The target is a phosphoribosyltransferase domain-containing protein from an unclassified member of the Planctomycetota, possibly shown as a single domain.

Target sequence: MPNEIGETLITAEAIAERVCGLGATLSDVYAGRQPVIVAIMKGCVPFLADLVRAWPGPMHLEFVSAESYEGTQAGKMRLSLPTGFAHRVAGHHVLVVDDIYDTGATLNTVCDAIAALDPADLRTLVLLRKRLALPPVPSDAPLREPDWVGFDIEDRFVIGYGLDHNGLYRNLPYLAALRQG

Starting minibinder sequence: NEEIEEDEELIEVLEEAIEMLEDFIEDYKEEVEEEENPEIKEMMKEKLEPLENFLGDLKEWLEETKEQLEERKQ

Folding the sequences together gives this model.
Amino acid sequence: MPNEIGETLITAEAIAERVCGLGATLSDVYAGRQPVIVAIMKGCVPFLADLVRAWPGPMHLEFVSAESYEGTQAGKMRLSLPTGFAHRVAGHHVLVVDDIYDTGATLNTVCDAIAALDPADLRTLVLLRKRLALPPVPSDAPLREPDWVGFDIEDRFVIGYGLDHNGLYRNLPYLAALRQG
Amino acid sequence: NEEIEEDEELIEVLEEAIEMLEDFIEDYKEEVEEEENPEIKEMMKEKLEPLENFLGDLKEWLEETKEQLEERKQ
Repeated sequence: MPNEIGETLITAEAIAERVCGLGATLSDVYAGRQPVIVAIMKGCVPFLADLVRAWPGPMHLEFVSAESYEGTQAGKMRLSLPTGFAHRVAGHHVLVVDDIYDTGATLNTVCDAIAALDPADLRTLVLLRKRLALPPVPSDAPLREPDWVGFDIEDRFVIGYGLDHNGLYRNLPYLAALRQG
Repeated sequence: NEEIEEDEELIEVLEEAIEMLEDFIEDYKEEVEEEENPEIKEMMKEKLEPLENFLGDLKEWLEETKEQLEERKQ
């Protein structure tokens, strides 16, 4: 198991510094408002918690779950929304937070669903943006780029800081590549 | 059953999210107790409130989903 932890990509210290900067920046962007932060469960939880600590302004925290359908509906996403979610986002300044952006499928699905609920505005933040080796396949849906990115990284399998392999390594305080022989 | 599988998947997601957040809050509470400057300590305590509320909301959603799952299995 410890041999699966490969190269450190982003240290705990670098994460803390970046999150501190993001908290200050976003607090200024939303100054005078009470944004609704919508976390896409579950890998972004440590990032979200650190962001809350770094963000001096007021906020509301909300959550959704987005999971891929297996096999029969490749590329489709299943959304789960808490009871009363629509009322809590309607008319509010919404920031969607996710752990990893690669193709944009998750972010597009969640943001399209929230946009249909008439928020005052809608912005996006991801901890990691992967640089894909090949361009995405063309789609008739517009791709949503994140408004803020914690770190740009290469197309690697990443563990730590909420990201897992087989339920393991979420508790690492840094981000590492999974060692695959 | 597809609906049962969906409930079970969401329960797992919520349980893992709750565990991560509980661990974070526990560690942060230790940091608060170790802080010697009382003004800084009080500011740190204020940051716990939104996190504790979020934890409570996740636990409520988990309970609702478990109740829904039990109803579907009957």

All structures and binding effects described here come from computation, and none has been measured.

## Candidate 1

Problem: The binder changes from L to V at position 21, in its first helix, and from E to W at position 64, in its second. What happens to predicted binding?

Solution: It is greatly reduced. L21 grazes the target's V45 and A49, while the shorter V21 reaches only V45. Position 64 just brushes target T83 with either side chain, and binder M20 loses its packing against target K42. These small changes do not readily explain so large a drop. The starting design remains the parent sequence.

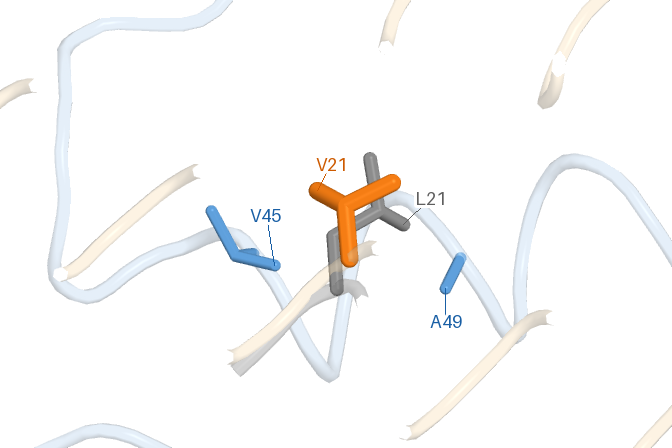
L to V at binder position 21 beside target V45 and A49, with the old side chain gray, the new one orange and target residues blue. These views use one predicted model apiece and draw its polar contacts as dashes; some don't hold up in repeat predictions, and the text doesn't count them.

## Candidate 2

Problem: The second helix takes M to F at position 43 and L to V at position 58. How does this candidate compare?

Solution: It is a better predicted binder. M43 has no steady contact, whereas F43 lies against target P56, a favorable pairing of rings. V58 keeps the packing that L58 has with target F63, and binder K47 gains a hydrogen bond to the backbone of target V52. Neither edit can be credited alone, and both enter the parent sequence.

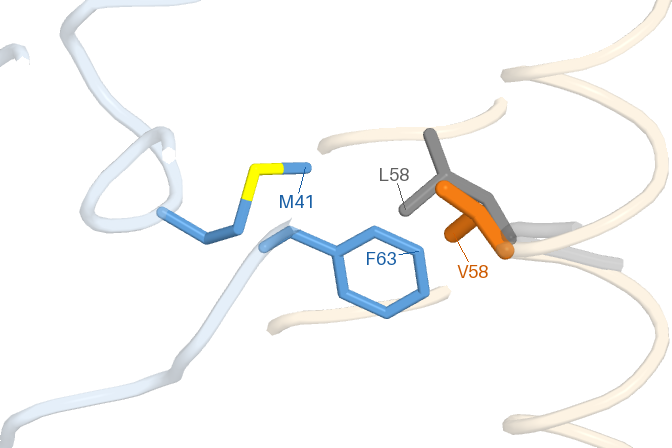
L to V at binder position 58, with target M41 and F63.

## Candidate 3

Problem: What follows from E to Q at position 9 and E to F at position 16, both in the first helix?

Solution: The modelled interface deteriorates sharply. E9 forms a salt bridge with target R78, and E16 forms them with K42 and R170. Neutral Q9 rests against target E67 instead, and F16 keeps only the packing on K42. Binder F43 also leaves target P56. Removing acids that face basic residues is the likely cost.

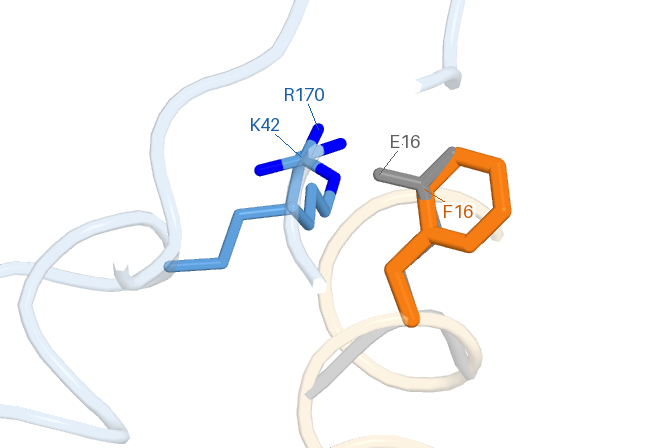
E to F at binder position 16, with target K42 and R170.

## Candidate 4

Problem: How does the binder fare with E to W at position 31, in the first helix?

Solution: It is expected to be a much weaker binder. In the parent sequence, E31 forms a salt bridge with R53 on a target helix. With W31, the binder cannot be placed reliably, so its contacts are unknown. A bulky, neutral ring presumably cannot replace the charge pair.

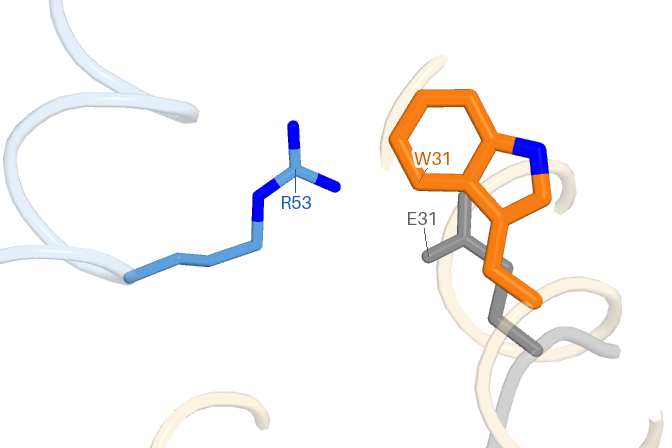
E to W at binder position 31, with target R53.

## Candidate 5

Problem: The only edit is M to Q at position 44, in the second helix. What is the effect?

Solution: Predicted binding is improved. Neither M44 nor Q44 touches the target consistently, so contacts do not explain the gain. An indirect effect on the binder's own structure is possible. Q44 joins the parent sequence.

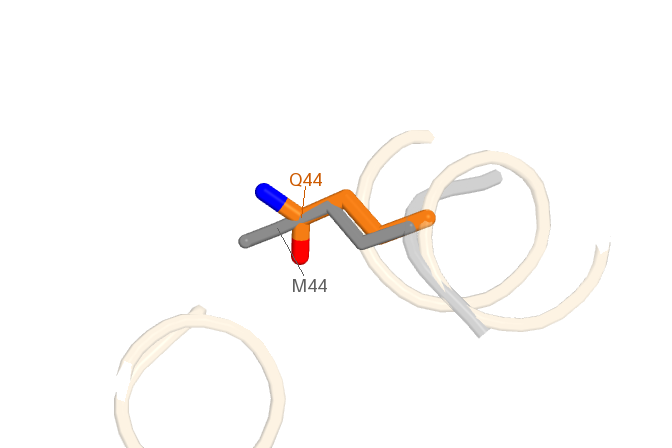
M to Q at binder position 44, with no target residue near enough to draw.

## Candidate 6

Problem: The second helix receives L to I at position 51 and F to Y at position 54. How does the interface respond?

Solution: The modelled interface deteriorates badly. L51 packs against target A49 and V52, but I51 keeps only V52. F54 sits among target M41, L48, L61, E62 and F63. Y54 adds a hydrogen bond to the E62 backbone but loses M41, and binder F43 slips off target P56. This mostly nonpolar patch seems sensitive to shape, though either edit could be responsible.

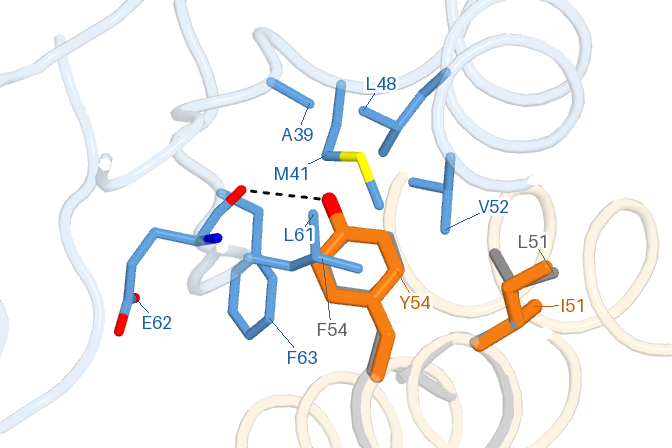
F to Y at binder position 54 and L to I at position 51, with target residues including M41, L48, V52 and F63.

## Candidate 7

Problem: What results from Y to D at position 28, in the first helix, and D to L at position 57, in the second?

Solution: The candidate is a far poorer predicted binder. D28 still touches target R53, as Y28 does, and adds a salt bridge. L57, like D57, lies against target F63. Elsewhere, binder F24 gains target P46, but binder V13 loses M41 and binder M20 loses P46 and R170. Looser packing along the first helix may outweigh the new charge pair.

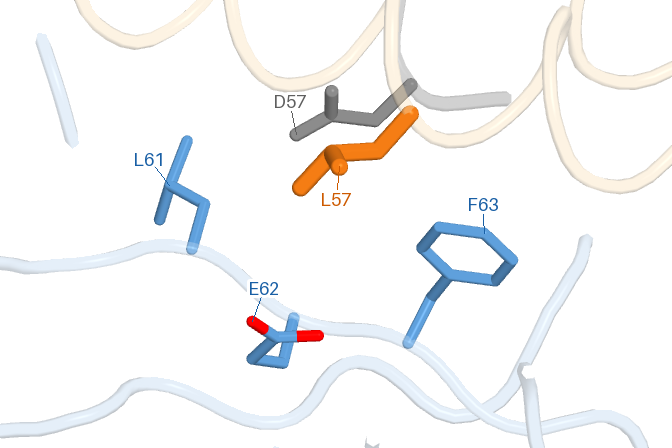
D to L at binder position 57, with target L61, E62 and F63.

## Candidate 8

Problem: What does F to D at position 54 do on its own?

Solution: Predicted binding is severely reduced. Of the target residues around F54, D54 keeps only L61, touching it and hydrogen bonding to its backbone. Binder L14 and A17 now reach target M41, and binder L21 reaches F63, but binder M20 and F24 lose contacts. A small, charged side chain probably leaves this hydrophobic patch poorly covered.

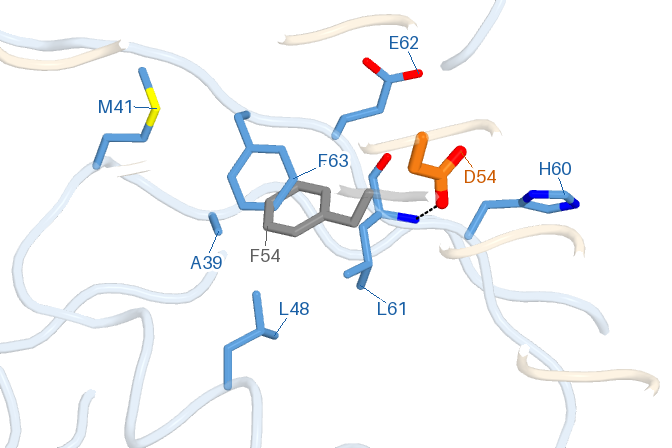
F to D at binder position 54, with target residues including M41, L48, L61 and F63.

## Candidate 9

Problem: The first helix takes V to N at position 13 and E to D at position 31. How does the candidate fare?

Solution: It is expected to be a far weaker binder, and no dependable pose emerges. In the parent sequence, V13 packs against target M41 and K42, and E31 pairs with R53. N13 is polar where the contact is nonpolar, and D31 keeps the charge but has less reach. Either could be the cause.

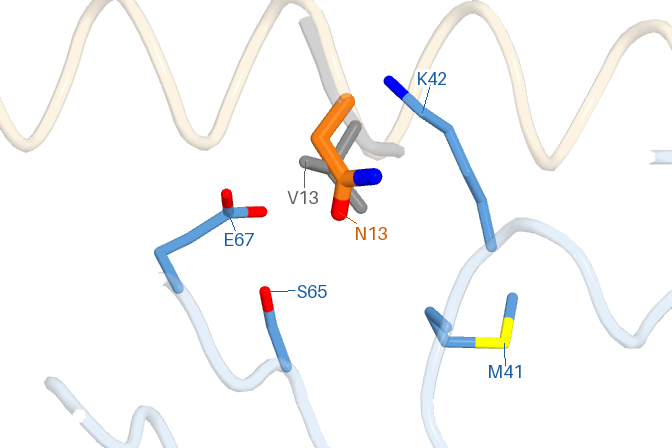
V to N at binder position 13, overlaid on the parent's pose, with target M41, K42, S65 and E67.

## Candidate 10

Problem: What happens with E to K at position 31 together with F to L at position 54?

Solution: The modelled interface deteriorates markedly. K31 puts a positive charge beside target R53 in place of a salt bridge. L54 retains target L61, E62 and F63 but misses M41 and L48. Binder P50 gains target L61, while binder V13 and M20 lose K42 and binder F24 loses D50. Repulsion and thinner packing may both contribute.

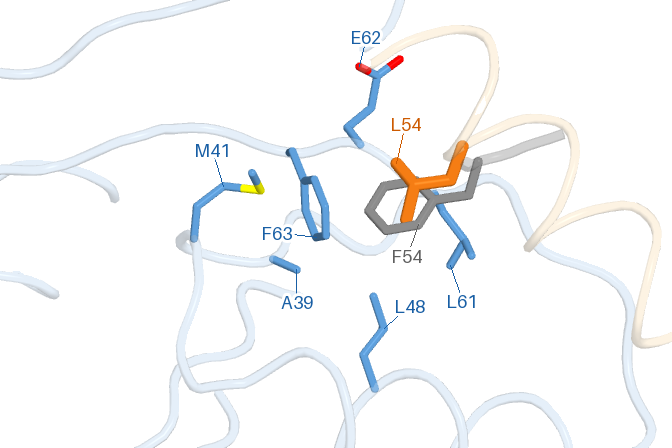
F to L at binder position 54, with target residues including M41, L48, L61 and F63.

## Candidate 11

Problem: How do L to I at position 10 and Y to R at position 28, both in the first helix, affect predicted binding?

Solution: It is strongly reduced. I10 preserves the contact of L10 with target S80. R28 still lies against target R53, but brings a like charge where Y28 offers a neutral ring. Binder L51 gains R53, and binder M20 loses target K42. Repulsion is a plausible cause, although the edits are not tested separately.

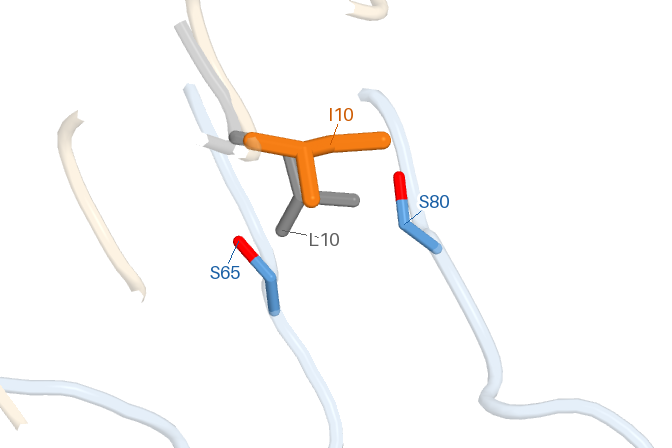
L to I at binder position 10, with target S65 and S80.

## Candidate 12

Problem: What is the effect of V to N at position 58, in the second helix?

Solution: This is a much poorer predicted binder, with no trustworthy placement on the target. V58 in the parent sequence packs against F63 on a target strand, as the earlier L58 does. A polar amide likely suits that ring less well than either nonpolar side chain, and asparagine also tends to destabilize helices.

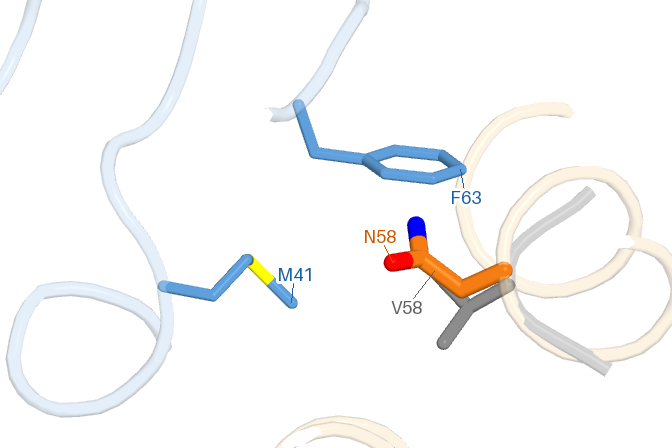
V to N at binder position 58, overlaid on the parent's pose, with target M41 and F63.

## Candidate 13

Problem: How does E to F at position 31 compare with the parent sequence?

Solution: Predicted binding is drastically reduced, and the pose is too uncertain to read. F31 cannot form the salt bridge that E31 makes with target R53. Together with the W, D and K candidates, this suggests a need for negative charge and perhaps length, though D and K each come with another edit.

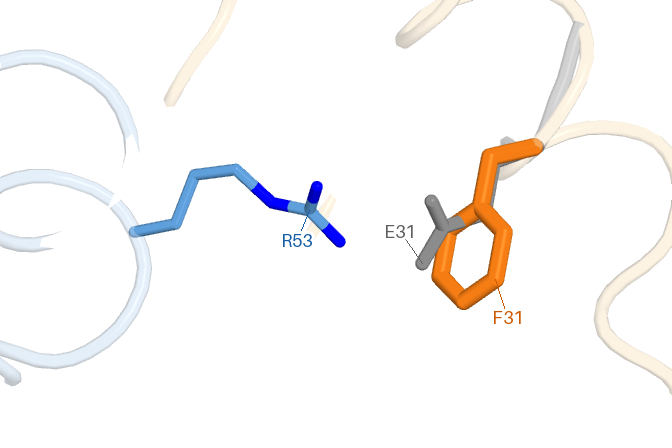
E to F at binder position 31, overlaid on the parent's pose, with target R53.

## Candidate 14

Problem: The second helix takes L to Y at position 51 and W to F at position 61. What is the outcome?

Solution: The modelled interface deteriorates greatly, and the binder shifts. Y51 keeps target A49 but trades V52 for D50, with which it hydrogen bonds. W61 spans target F63, V64, S80, L81 and P82, whereas F61 covers only F63 and P82. Along the first helix, binder E6, L10 and V13 lose target R78, S80 and K42, respectively, and some new contacts form. Added bulk at 51 and a smaller ring at 61 may together unseat the binder.

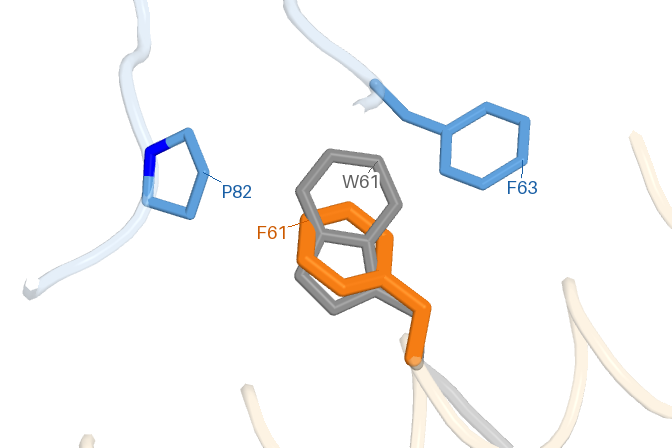
W to F at binder position 61, with the old binder overlaid on the new pose, beside target F63 and P82.

## Candidate 15

Problem: What does E to T at position 64, late in the second helix, do?

Solution: The candidate is expected to be a weaker binder. In the current parent sequence, E64 hydrogen bonds to T83 in a target loop. T64 makes no steady contact, probably because it is too short. Binder E6 gains a salt bridge with target R78, while binder V13 loses target M41.

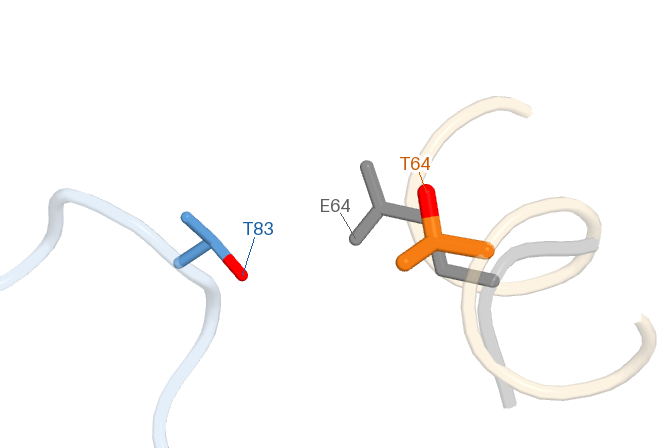
E to T at binder position 64, with target T83.

## Candidate 16

Problem: What follows from E to H at position 6, in the first helix, and P to I at position 50, in the second?

Solution: The modelled interface improves. H6 packs against target R78, as E6 does, and the salt bridge to R78 passes from binder E9 to E3. P50 only skims target V52 and L61, while I50 packs against both. Fuller hydrophobic contact and removal of a proline from the helix could explain the gain, but neither edit is isolated. Both enter the parent sequence.

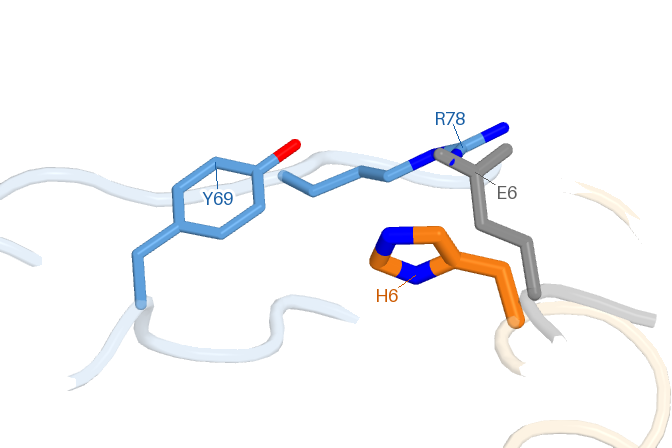
E to H at binder position 6, with target Y69 and R78.

## Candidate 17

Problem: How does the binder respond to K to R at position 47, in the second helix?

Solution: Predicted binding is essentially unchanged. Both side chains pack against target V52 and R53 and hydrogen bond to the backbone of W55 and G57. R47 lacks the bond to the V52 backbone, while binder I50 gains target M59. Either long, basic residue appears to serve, and the parent sequence keeps K47.

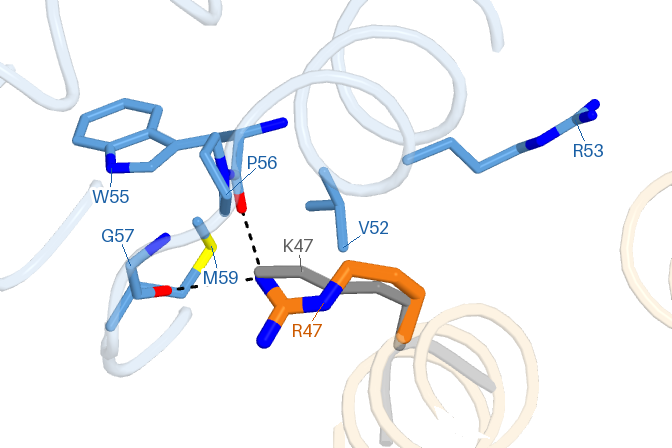
K to R at binder position 47, with target V52, R53, W55, P56, G57 and M59.

## The resulting design

The best design is candidate 16, which carries H6, F43, Q44, I50 and V58. It is a far better predicted binder than the starting design, and its interface is modelled with confidence.

Final sequence: NEEIEHDEELIEVLEEAIEMLEDFIEDYKEEVEEEENPEIKEFQKEKLEILENFLGDVKEWLEETKEQLEERKQ

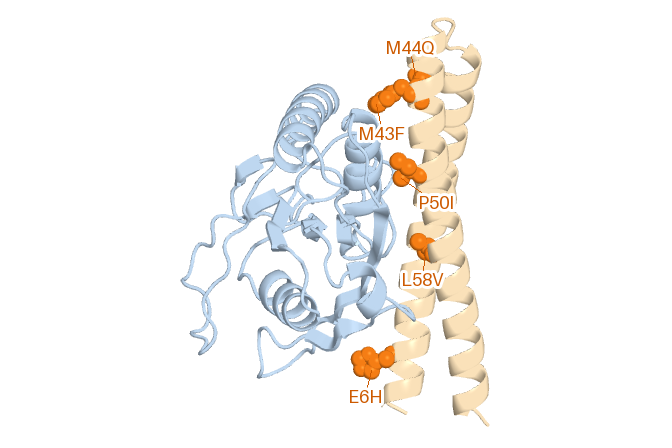
The final complex, with the target pale blue, the binder pale orange and side chains that differ from the start as orange spheres.

## What the target wants

The predictions favor a second helix that covers the target's hydrophobic patch: F54 among M41, L48, L61 and F63, a nonpolar residue at 58 against F63, and W61 reaching from F63 to P82. L51 and I50 extend this cover over V52, and F43 meets P56. At the edges, they favor K or R at 47 for the target's backbone and E64 for T83.

On the first helix, they favor acids facing the target's basic residues: E31 at R53, E16 at K42 and R170, and an acid near R78. Between these, V13, M20, L21, F24 and Y28 supply packing. Preferences at 6, 9, 10, 13, 16, 21, 28, 43, 50, 51, 57 and 61 rest on paired edits and are less certain.

The predictions argue against aromatics at 31, positive charges beside target R53, polar replacements at 54 or 58, and a short side chain at 64. A new hydrogen bond or salt bridge is no assurance of a predicted gain when packing is lost along with it.